Q: The target is a Rha family transcriptional regulator from Pseudomonadota: MTKQRQPQKARLIRLIKIAQRELGMDDETYRAILMKTGNKDSSTKLTVSELERVLEHMKKCGFKVVPKSKKIGKMTMANDEQSKMIRGLWLELHRLGAVKNPSEYSLSRYVKRITGNDLLQWTTSEQKSKTIETLKKWLDRVNRERKND

The starting nanobody, numbered sequentially, is: QVQLVESGGGLVQAGGSLRLSCAASERIDSFDGLGWFRQAPGKEREFVAAINRADDSLDYADSVKGRFTISRDNNKNTISLQMNSLKPEDTAVYYCAALDEPGFVGRARYYDHWGQGTQVTVSS

Predicted structure:
């Protein structure tokens, strides 16, 4: 296929990378979508039509293409009381050194391992409660260790 | 029962390199932490390096930072420790370990499964 000023392809790749970051999608999930869509391990290897299908998947996951003049440059984060507690426990584990990477992306990967959901805002109240209990048990173990030291 | 088997230990001169490998009887993806510890004669077991799967971070003891690299290979189901610029004080039995639940990956008592160890001896 002849390369001819590929602003469309480059734009699609950029949007997909932005979507991955804003959705908190880990690299494993991202690569699985690429493999399912075009049997490739890199977005630069996909065709324009395949990239469009990846972007449509991202939109179904909640990604919104925002015009530059309306800067909502980050993912809508869950803001209920359970989600606030989950973030607080994650940050406390970070403060104590048990979590090295405190980002929302890193938290979303942890939540996915517990609940199966890619994003905290997609988790049910029951799943959030389970996540809270898991994080509290982790924090209790860390605090006991520090107390014995 | 989870089994961890280390290999790659031996005798090496100071400044040399060794690569340790750890084969697991179960998928390494199922553990929340994967680590290497070492114990010299007459000393307490000490942390060397770990993979924290909860946040995808790597952690290293200060004494090995920049010289040692921990890695995993999900296809071969192995954890590796590349050891470069070895010093006599690196002489120890090196243990591979795995952690079932999230904890403090730098603390030996959080780890549930341990290998039998492989001897590394660094001569001056």
């Amino acid at each position: 296929m002849t390369k001819q000023r590929q602003p469309q392809k480059a734009r699609l790749i950029r949007l997909i990378k932005i979507a991955q970051r804003e959705l908190g999608m880990d690299d494993e999930t991202y690569r699985a979508i690429l493999m399912k869509t075009g049997n490739k391990d890199s977005s630069t290897k996909l065709t324009v039509s395949e990239l469009e299908r990846v972007l449509e998947h991202m939109k179904k996951c909640g990604f919104k293409v925002v015009p530059k003049s309306k800067k909502i440059g980050k993912m809508t984060m869950a803001n209920d009381e359970q989600s606030k507690m989950i973030r607080g426990l994650w940050l406390e584990l970070h403060r104590l050194g048990a979590v090295k990477n405190p980002s929302e992306y890193s938290l979303s990967r942890y939540v996915k391992r517990i609940t199966g959901n890619d994003l905290l805002q997609w988790t049910t109240s029951e799943q959030k409660s389970k996540t809270i209990e898991t994080l509290k048990k982790w924090l209790d173990r860390v605090n006991r260790e520090r107390k014995n030291d | 029962q989870v089994q961890l088997v280390e290999s790659g230990g031996g005798l090496v001169q100071a400044g040399g390199s060794l690569r340790l490998s750890c084969a697991a009887s179960e998928r390494i993806d199922s553990f929340d932490g994967l680590g290497w510890f070492r114990q010299a004669p007459g000393k307490e077991r000490e942390f060397v390096a770990a993979i924290n799967r909860a946040d995808d971070s790597l952690d290293y003891a200060d004494s090995v930072k920049g010289r040692f690299t921990i890695s995993r290979d999900n296809n071969k189901n192995t954890i590796s420790l590349q050891m470069n610029s070895l010093k006599p004080e690196d002489t120890a039995v090196y243990y591979c370990a795995a952690l079932d639940e999230p904890g403090f990956v730098g603390r030996a008592r959080y780890y549930d499964h341990w290998g039998q160890g492989t001897q590394v001896t660094v001569s001056s």

A: All structures and outcomes here come from computed predictions, not measurements.

Q: What do the binder replacements Ala54→Tyr in CDR2 and Pro102→Met in CDR3 do?

A: The start has no reliable placement, so its contacts are unknown. This candidate is inferior by the score and also lacks one, leaving the result unexplained.

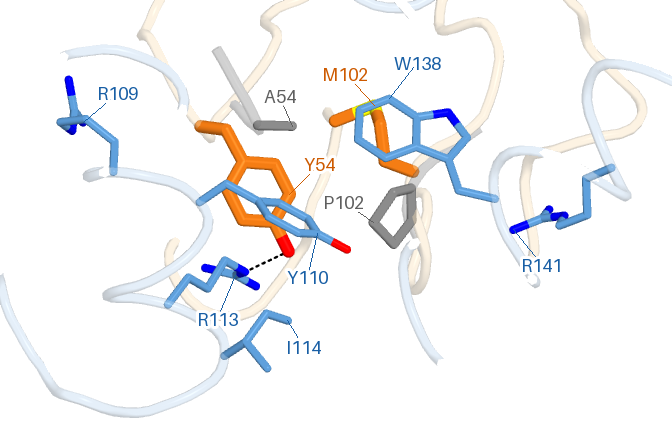
Ala54→Tyr and Pro102→Met near target Tyr110, Trp138 and Arg141, with old side chains gray, new ones orange and target residues blue. Each close-up shows one of several predicted models, with close polar atoms joined by dashes; the text goes by what most predictions agree on, which may be fewer bonds.

Q: What about Ala54→Met with Phe104→Ile in CDR3, again from the start?

A: Predicted affinity increases greatly, making this the working design. In a now credible pose, Met54 rests against target Tyr110, Arg113 and Trp138, and Ile104 against target Gly97, Ala98 and Val142. Both probably supply well-fitting nonpolar surface, though their contributions cannot be separated.

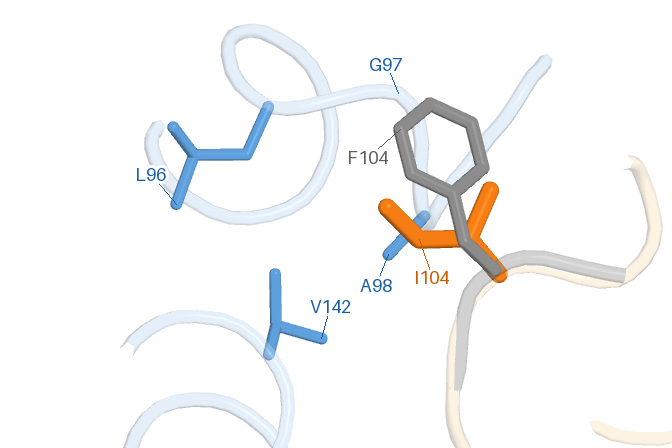
Phe104→Ile beside target Gly97, Ala98 and Val142.

Q: And Arg109→Tyr with Tyr110→Ile, in CDR3?

A: Binder Arg109 bonds to target Glu145 and Asp149; binder Tyr110 lies along target Arg141, Val142 and Glu145. The candidate is expected to be a far weaker binder. It has no dependable pose, perhaps because a salt bridge and aromatic packing disappear together.

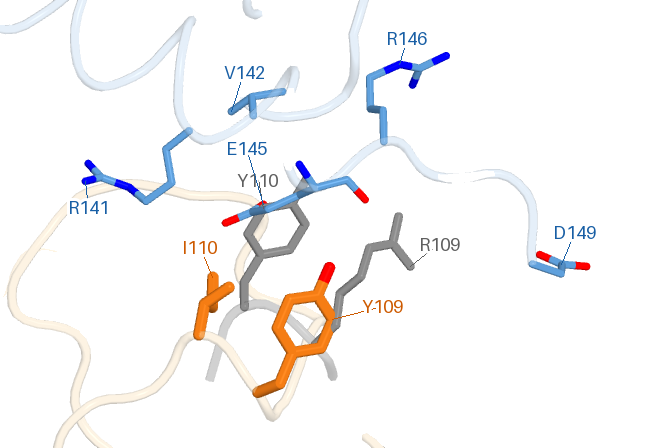
Arg109→Tyr and Tyr110→Ile with target Arg141, Val142, Glu145 and Asp149.

Q: How does Ser57→Phe with Glu101→Gly fare?

A: Ser57 in CDR2 touches target Lys100, while Glu101 in CDR3 makes a salt bridge and backbone hydrogen bond with target Arg141. Predicted affinity decreases sharply. The placement becomes uncertain; glycine may loosen the loop, or phenylalanine may fit poorly.

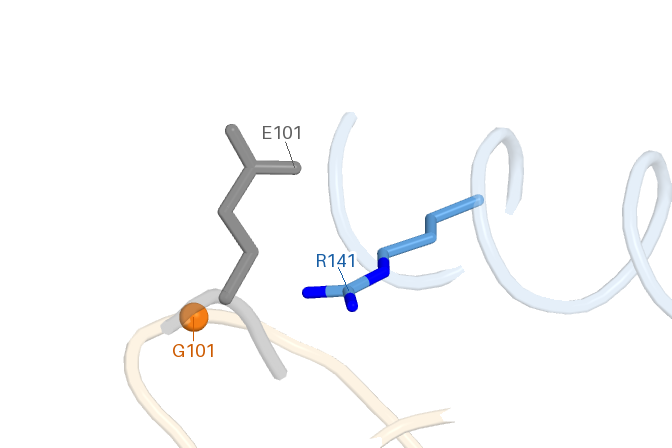
Glu101→Gly beside target Arg141.

Q: What happens with Ile104→Tyr and Tyr110→Gly?

A: Both old residues meet target Val142 and its surroundings. The result is far inferior by the score, without a trustworthy pose. One replacement plausibly crowds this surface while the other uncovers it.

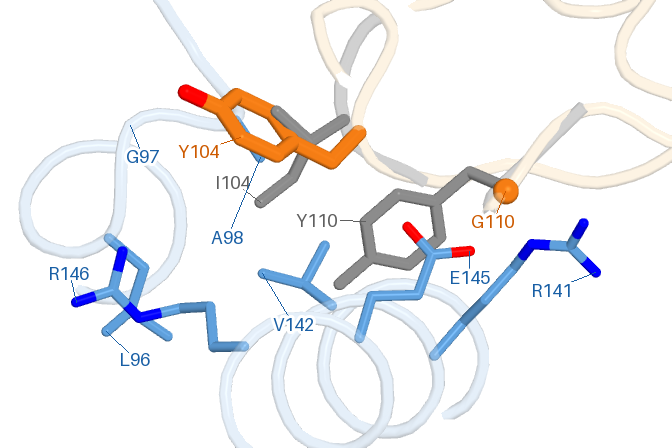
Ile104→Tyr and Tyr110→Gly near target Ala98, Arg141, Val142 and Glu145.

Q: And Met54→Ala with Gly103→Thr?

A: Met54 covers target Tyr110, Arg113 and Trp138, and the backbone of Gly103 in CDR3 bonds to that tryptophan. A much weaker binder is expected. No clear pose emerges; alanine's short reach is a likely cause, though threonine may contribute.

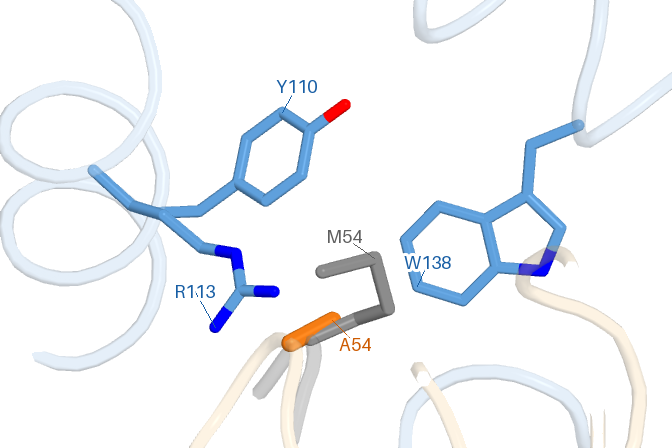
Met54→Ala with target Tyr110, Arg113 and Trp138.

Q: What about Asp32→Pro in CDR1 with Ser57→Arg?

A: Asp32 forms a salt bridge with target Arg113, and Ser57 meets target Lys100. Predicted affinity decreases. Pro32 makes no lasting contact, and Arg57 touches target Asn101. Binder Asp59 pairs with target Lys100, but the lost bridge and binder Arg107's approach to the similarly charged target Arg146 may outweigh that.

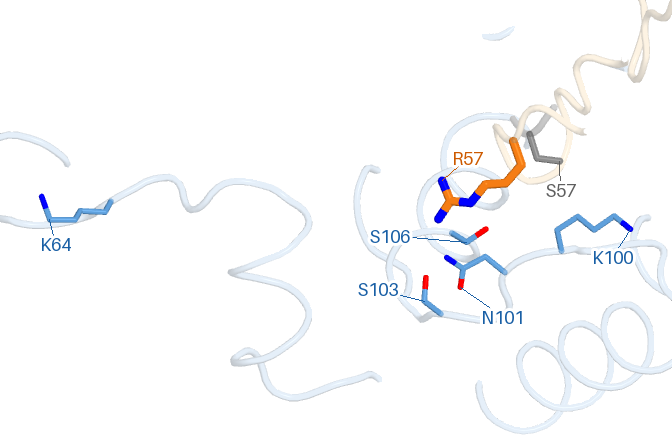
Ser57→Arg near target Lys100 and Asn101.

Q: How do Glu101→Tyr and Gly103→Tyr compare?

A: The old residues hold target Arg141 and Trp138, respectively. By the score, this candidate is far inferior to the working design. It cannot be placed reliably, possibly because the loop cannot accommodate both rings.

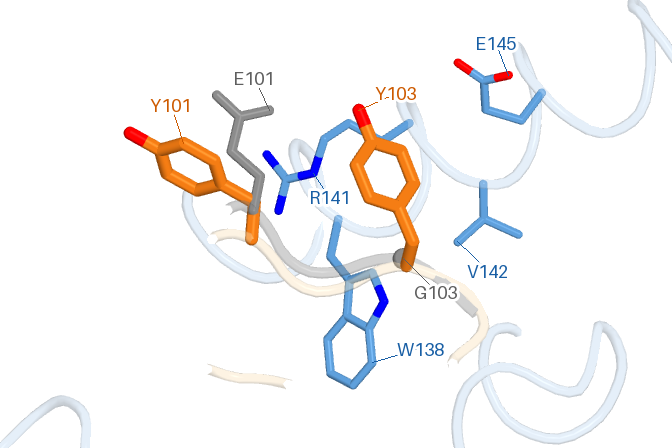
Gly103→Tyr and Glu101→Tyr with target Trp138, Arg141, Val142 and Glu145.

Q: And Asp55→Asn with Ile104→Phe?

A: Asp55 in CDR2 touches target Trp90 and Val99 and bonds to the target's Lys100 backbone; Ile104 sits against target Gly97, Ala98 and Val142. Predicted affinity decreases greatly. The pose is unresolved, as with earlier aromatics at 104, hinting that rings fit badly there, although Asn55 could also matter.

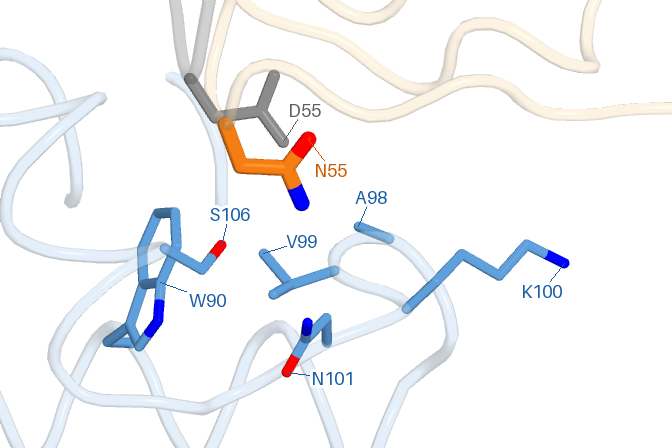
Asp55→Asn beside target Trp90, Val99 and Lys100.

Q: What comes of Arg53→Leu in CDR2 with Glu101→Arg?

A: Arg53 lies against the likewise positive target Arg113, while Glu101 pairs with target Arg141. This is expected to be a stronger binder and becomes the working design. Leu53 only grazes target Arg113, which gains a hydrogen bond to the binder's Phe31 backbone. Arg101 keeps the packing and backbone bond to target Arg141 despite their matching charges. Relieving repulsion at 53 may outweigh losing the salt bridge.

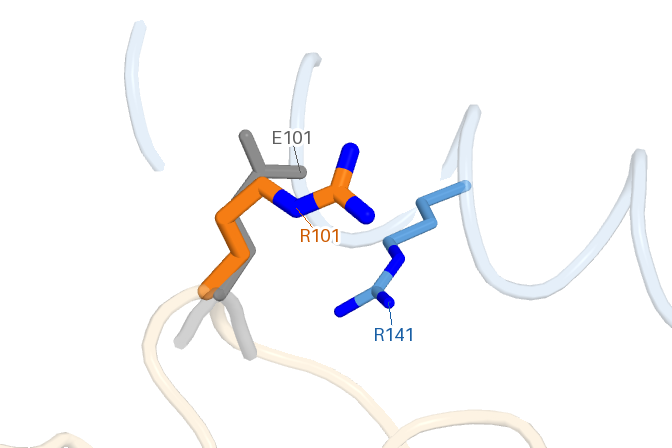
Glu101→Arg beside target Arg141.

Q: What about Asp55→Gln with Arg101→Tyr?

A: Asp55 contacts target Trp90 and Lys100, and Arg101 contacts target Arg141. Predicted affinity decreases steeply. The new residues keep those partners, and Gln55 adds target Val99, but binder Asn52, Met54 and Leu58 lose contacts. The longer glutamine may displace CDR2, though tyrosine may share responsibility.

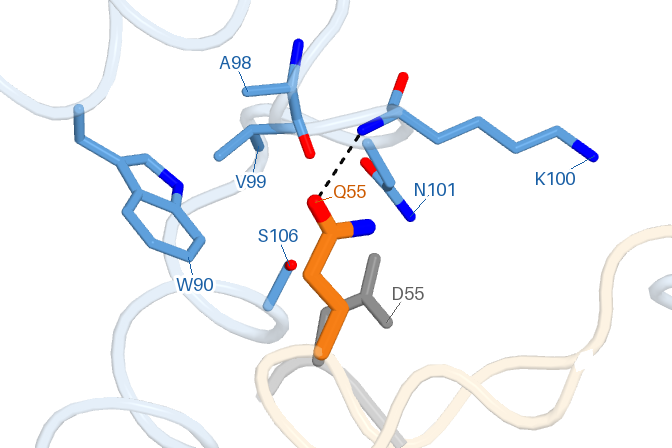
Asp55→Gln near target Trp90, Val99 and Lys100.

Q: And Arg101→Tyr with Leu53→Val instead?

A: Arg101 leans on target Arg141, and Leu53 skims target Arg113. The candidate is far inferior by the score. Its contacts hardly change and do not explain this, but tyrosine at 101 recurs in poorly scoring candidates.

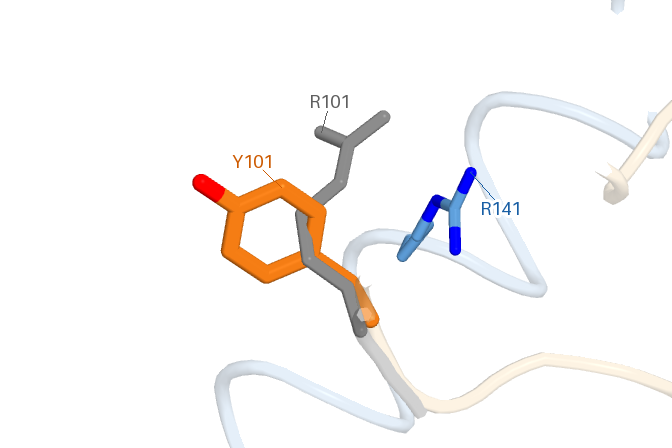
Arg101→Tyr beside target Arg141.

Q: How does Leu58→Phe with Tyr110→Trp fare?

A: Leu58 in CDR2 contacts target Gly62 and Lys100; binder Tyr110 covers target Arg141, Val142 and Glu145. A far weaker binder is expected. Packing persists, but backbone hydrogen bonds to target Lys100 and Arg141 vanish, suggesting that the larger side chains shift the loops.

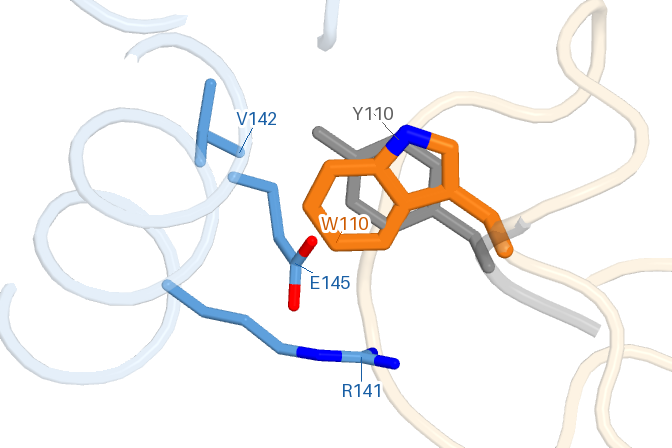
Tyr110→Trp with target Arg141, Val142 and Glu145.

Q: What about Ile28→Thr in CDR1 and Gly106→Thr in CDR3?

A: Neither old residue consistently touches the target. The candidate is superior by the score and becomes the working design. Neither threonine makes steady contact, though binder Asp55 gains a hydrogen bond to target Ser106. The effect may be indirect, through loop shape.

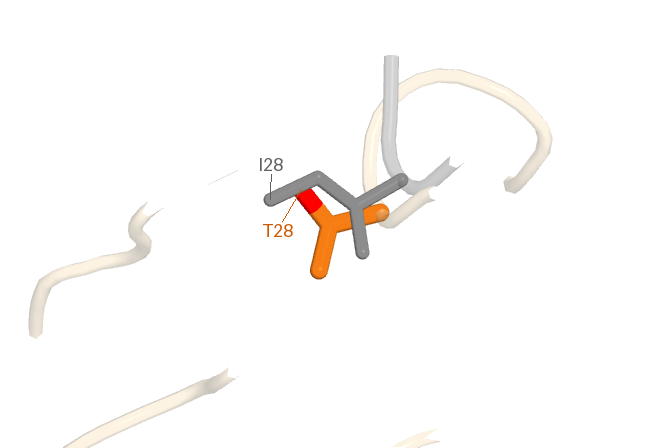
Ile28→Thr, with no target residue near enough to draw.

Q: And Leu99→Asn with Pro102→Asp, in CDR3?

A: Leu99 brushes target Arg141; Pro102 bonds to it through the backbone and rests on target Trp138. Predicted affinity decreases greatly. The new residues retain these contacts and CDR2 gains bonds to target Lys100, but bonds elsewhere to target Ser106, Arg141 and Glu145 are lost. Proline's rigidity may help organize the loop.

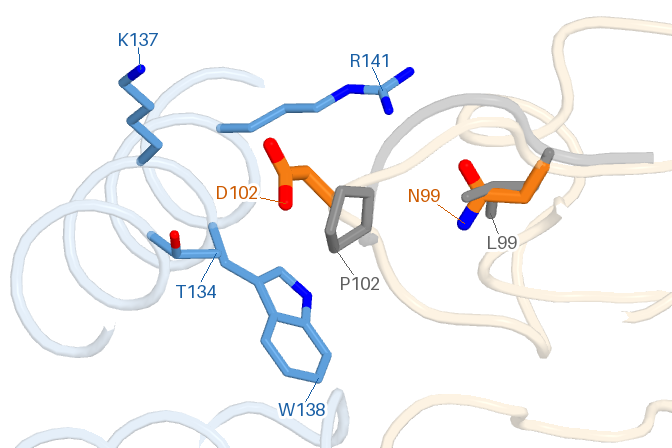
Pro102→Asp and Leu99→Asn near target Lys137, Trp138 and Arg141.

Q: What do Arg109→Tyr and Asp112→Phe do?

A: These CDR3 residues form salt bridges, binder Arg109 with target Glu145 and Asp149, and Asp112 with target Arg141. The result is inferior by the score. Tyr109 merely touches target Glu145, and Phe112 has no stable partner. New bridges from binder Asp59 and Arg107 apparently fail to compensate.

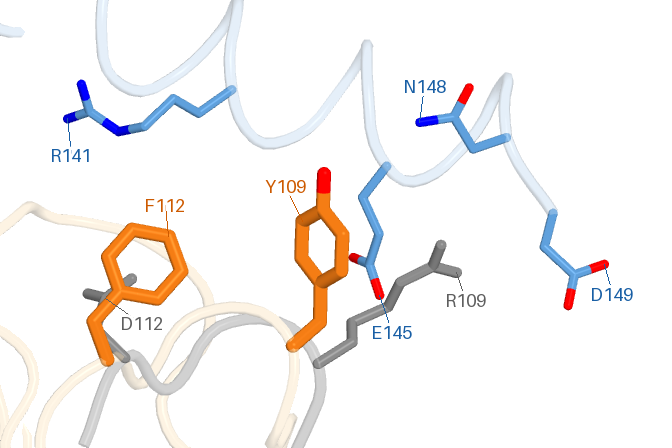
Arg109→Tyr and Asp112→Phe with target Arg141, Glu145 and Asp149.

Q: How about Leu58→Ser with Gly103→Met?

A: Leu58 touches target Gly62, and the backbones at 58 and 103 bond to target Lys100 and Trp138, respectively. Predicted affinity increases, giving a new working design. Both bonds survive, and Met103 spreads across target Arg141, Val142 and Glu145. Binder Tyr110 trades target Arg141 for a hydrogen bond to target Asp149, while Arg101 loses its backbone bond. Flexible methionine's added packing may explain the gain, though serine could contribute.

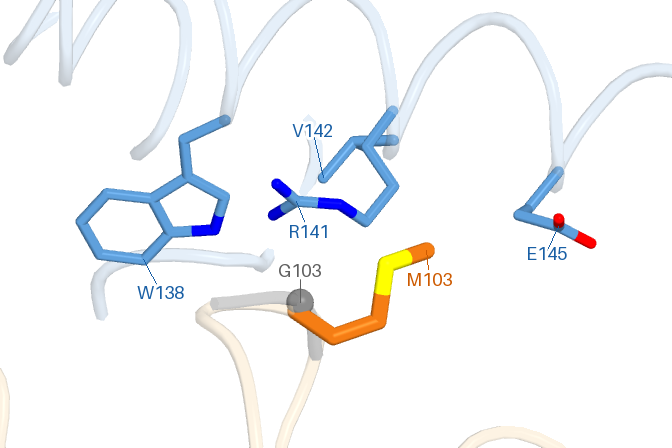
Gly103→Met beside target Trp138, Arg141, Val142 and Glu145.

Q: Which design is best overall?

A: This working design, far superior to the start by the score, carries Ile28→Thr, Arg53→Leu, Ala54→Met, Leu58→Ser, Glu101→Arg, Gly103→Met, Phe104→Ile and Gly106→Thr: QVQLVESGGGLVQAGGSLRLSCAASERTDSFDGLGWFRQAPGKEREFVAAINLMDDSSDYADSVKGRFTISRDNNKNTISLQMNSLKPEDTAVYYCAALDRPMIVTRARYYDHWGQGTQVTVSS

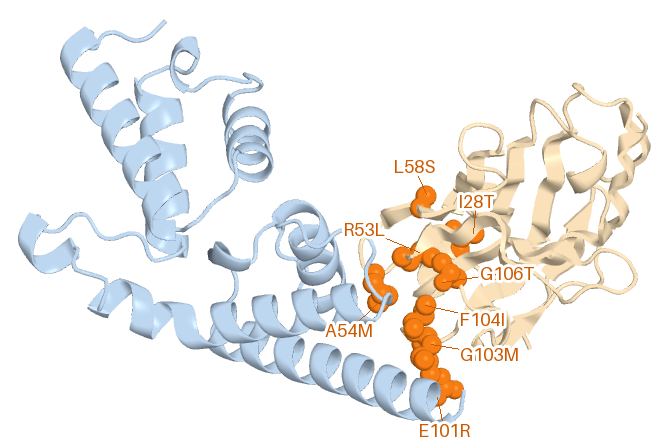
The whole final complex, with the target pale blue, the binder pale orange and side chains differing from the start as orange spheres.

Q: What does this target want from a binder?

A: The predictions favor nonpolar, nonaromatic side chains at the center: Met54 against target Tyr110, Arg113 and Trp138, Pro102 and Met103 along the target helix from Trp138 to Glu145, and Ile104 by target Ala98 and Val142. Around them, they favor binder Asp32 opposite target Arg113, binder Arg109 and Tyr110 facing target Glu145 and Asp149, Asp55 beside target Trp90, and a backbone bond from position 58 to target Lys100.

They disfavor aromatics at binder positions 101 and 104, shortening Met54, swapping binder Tyr110 for something smaller or bulkier, and probably a positive charge at 53. Because the replacements come in pairs, each single-position preference remains an inference.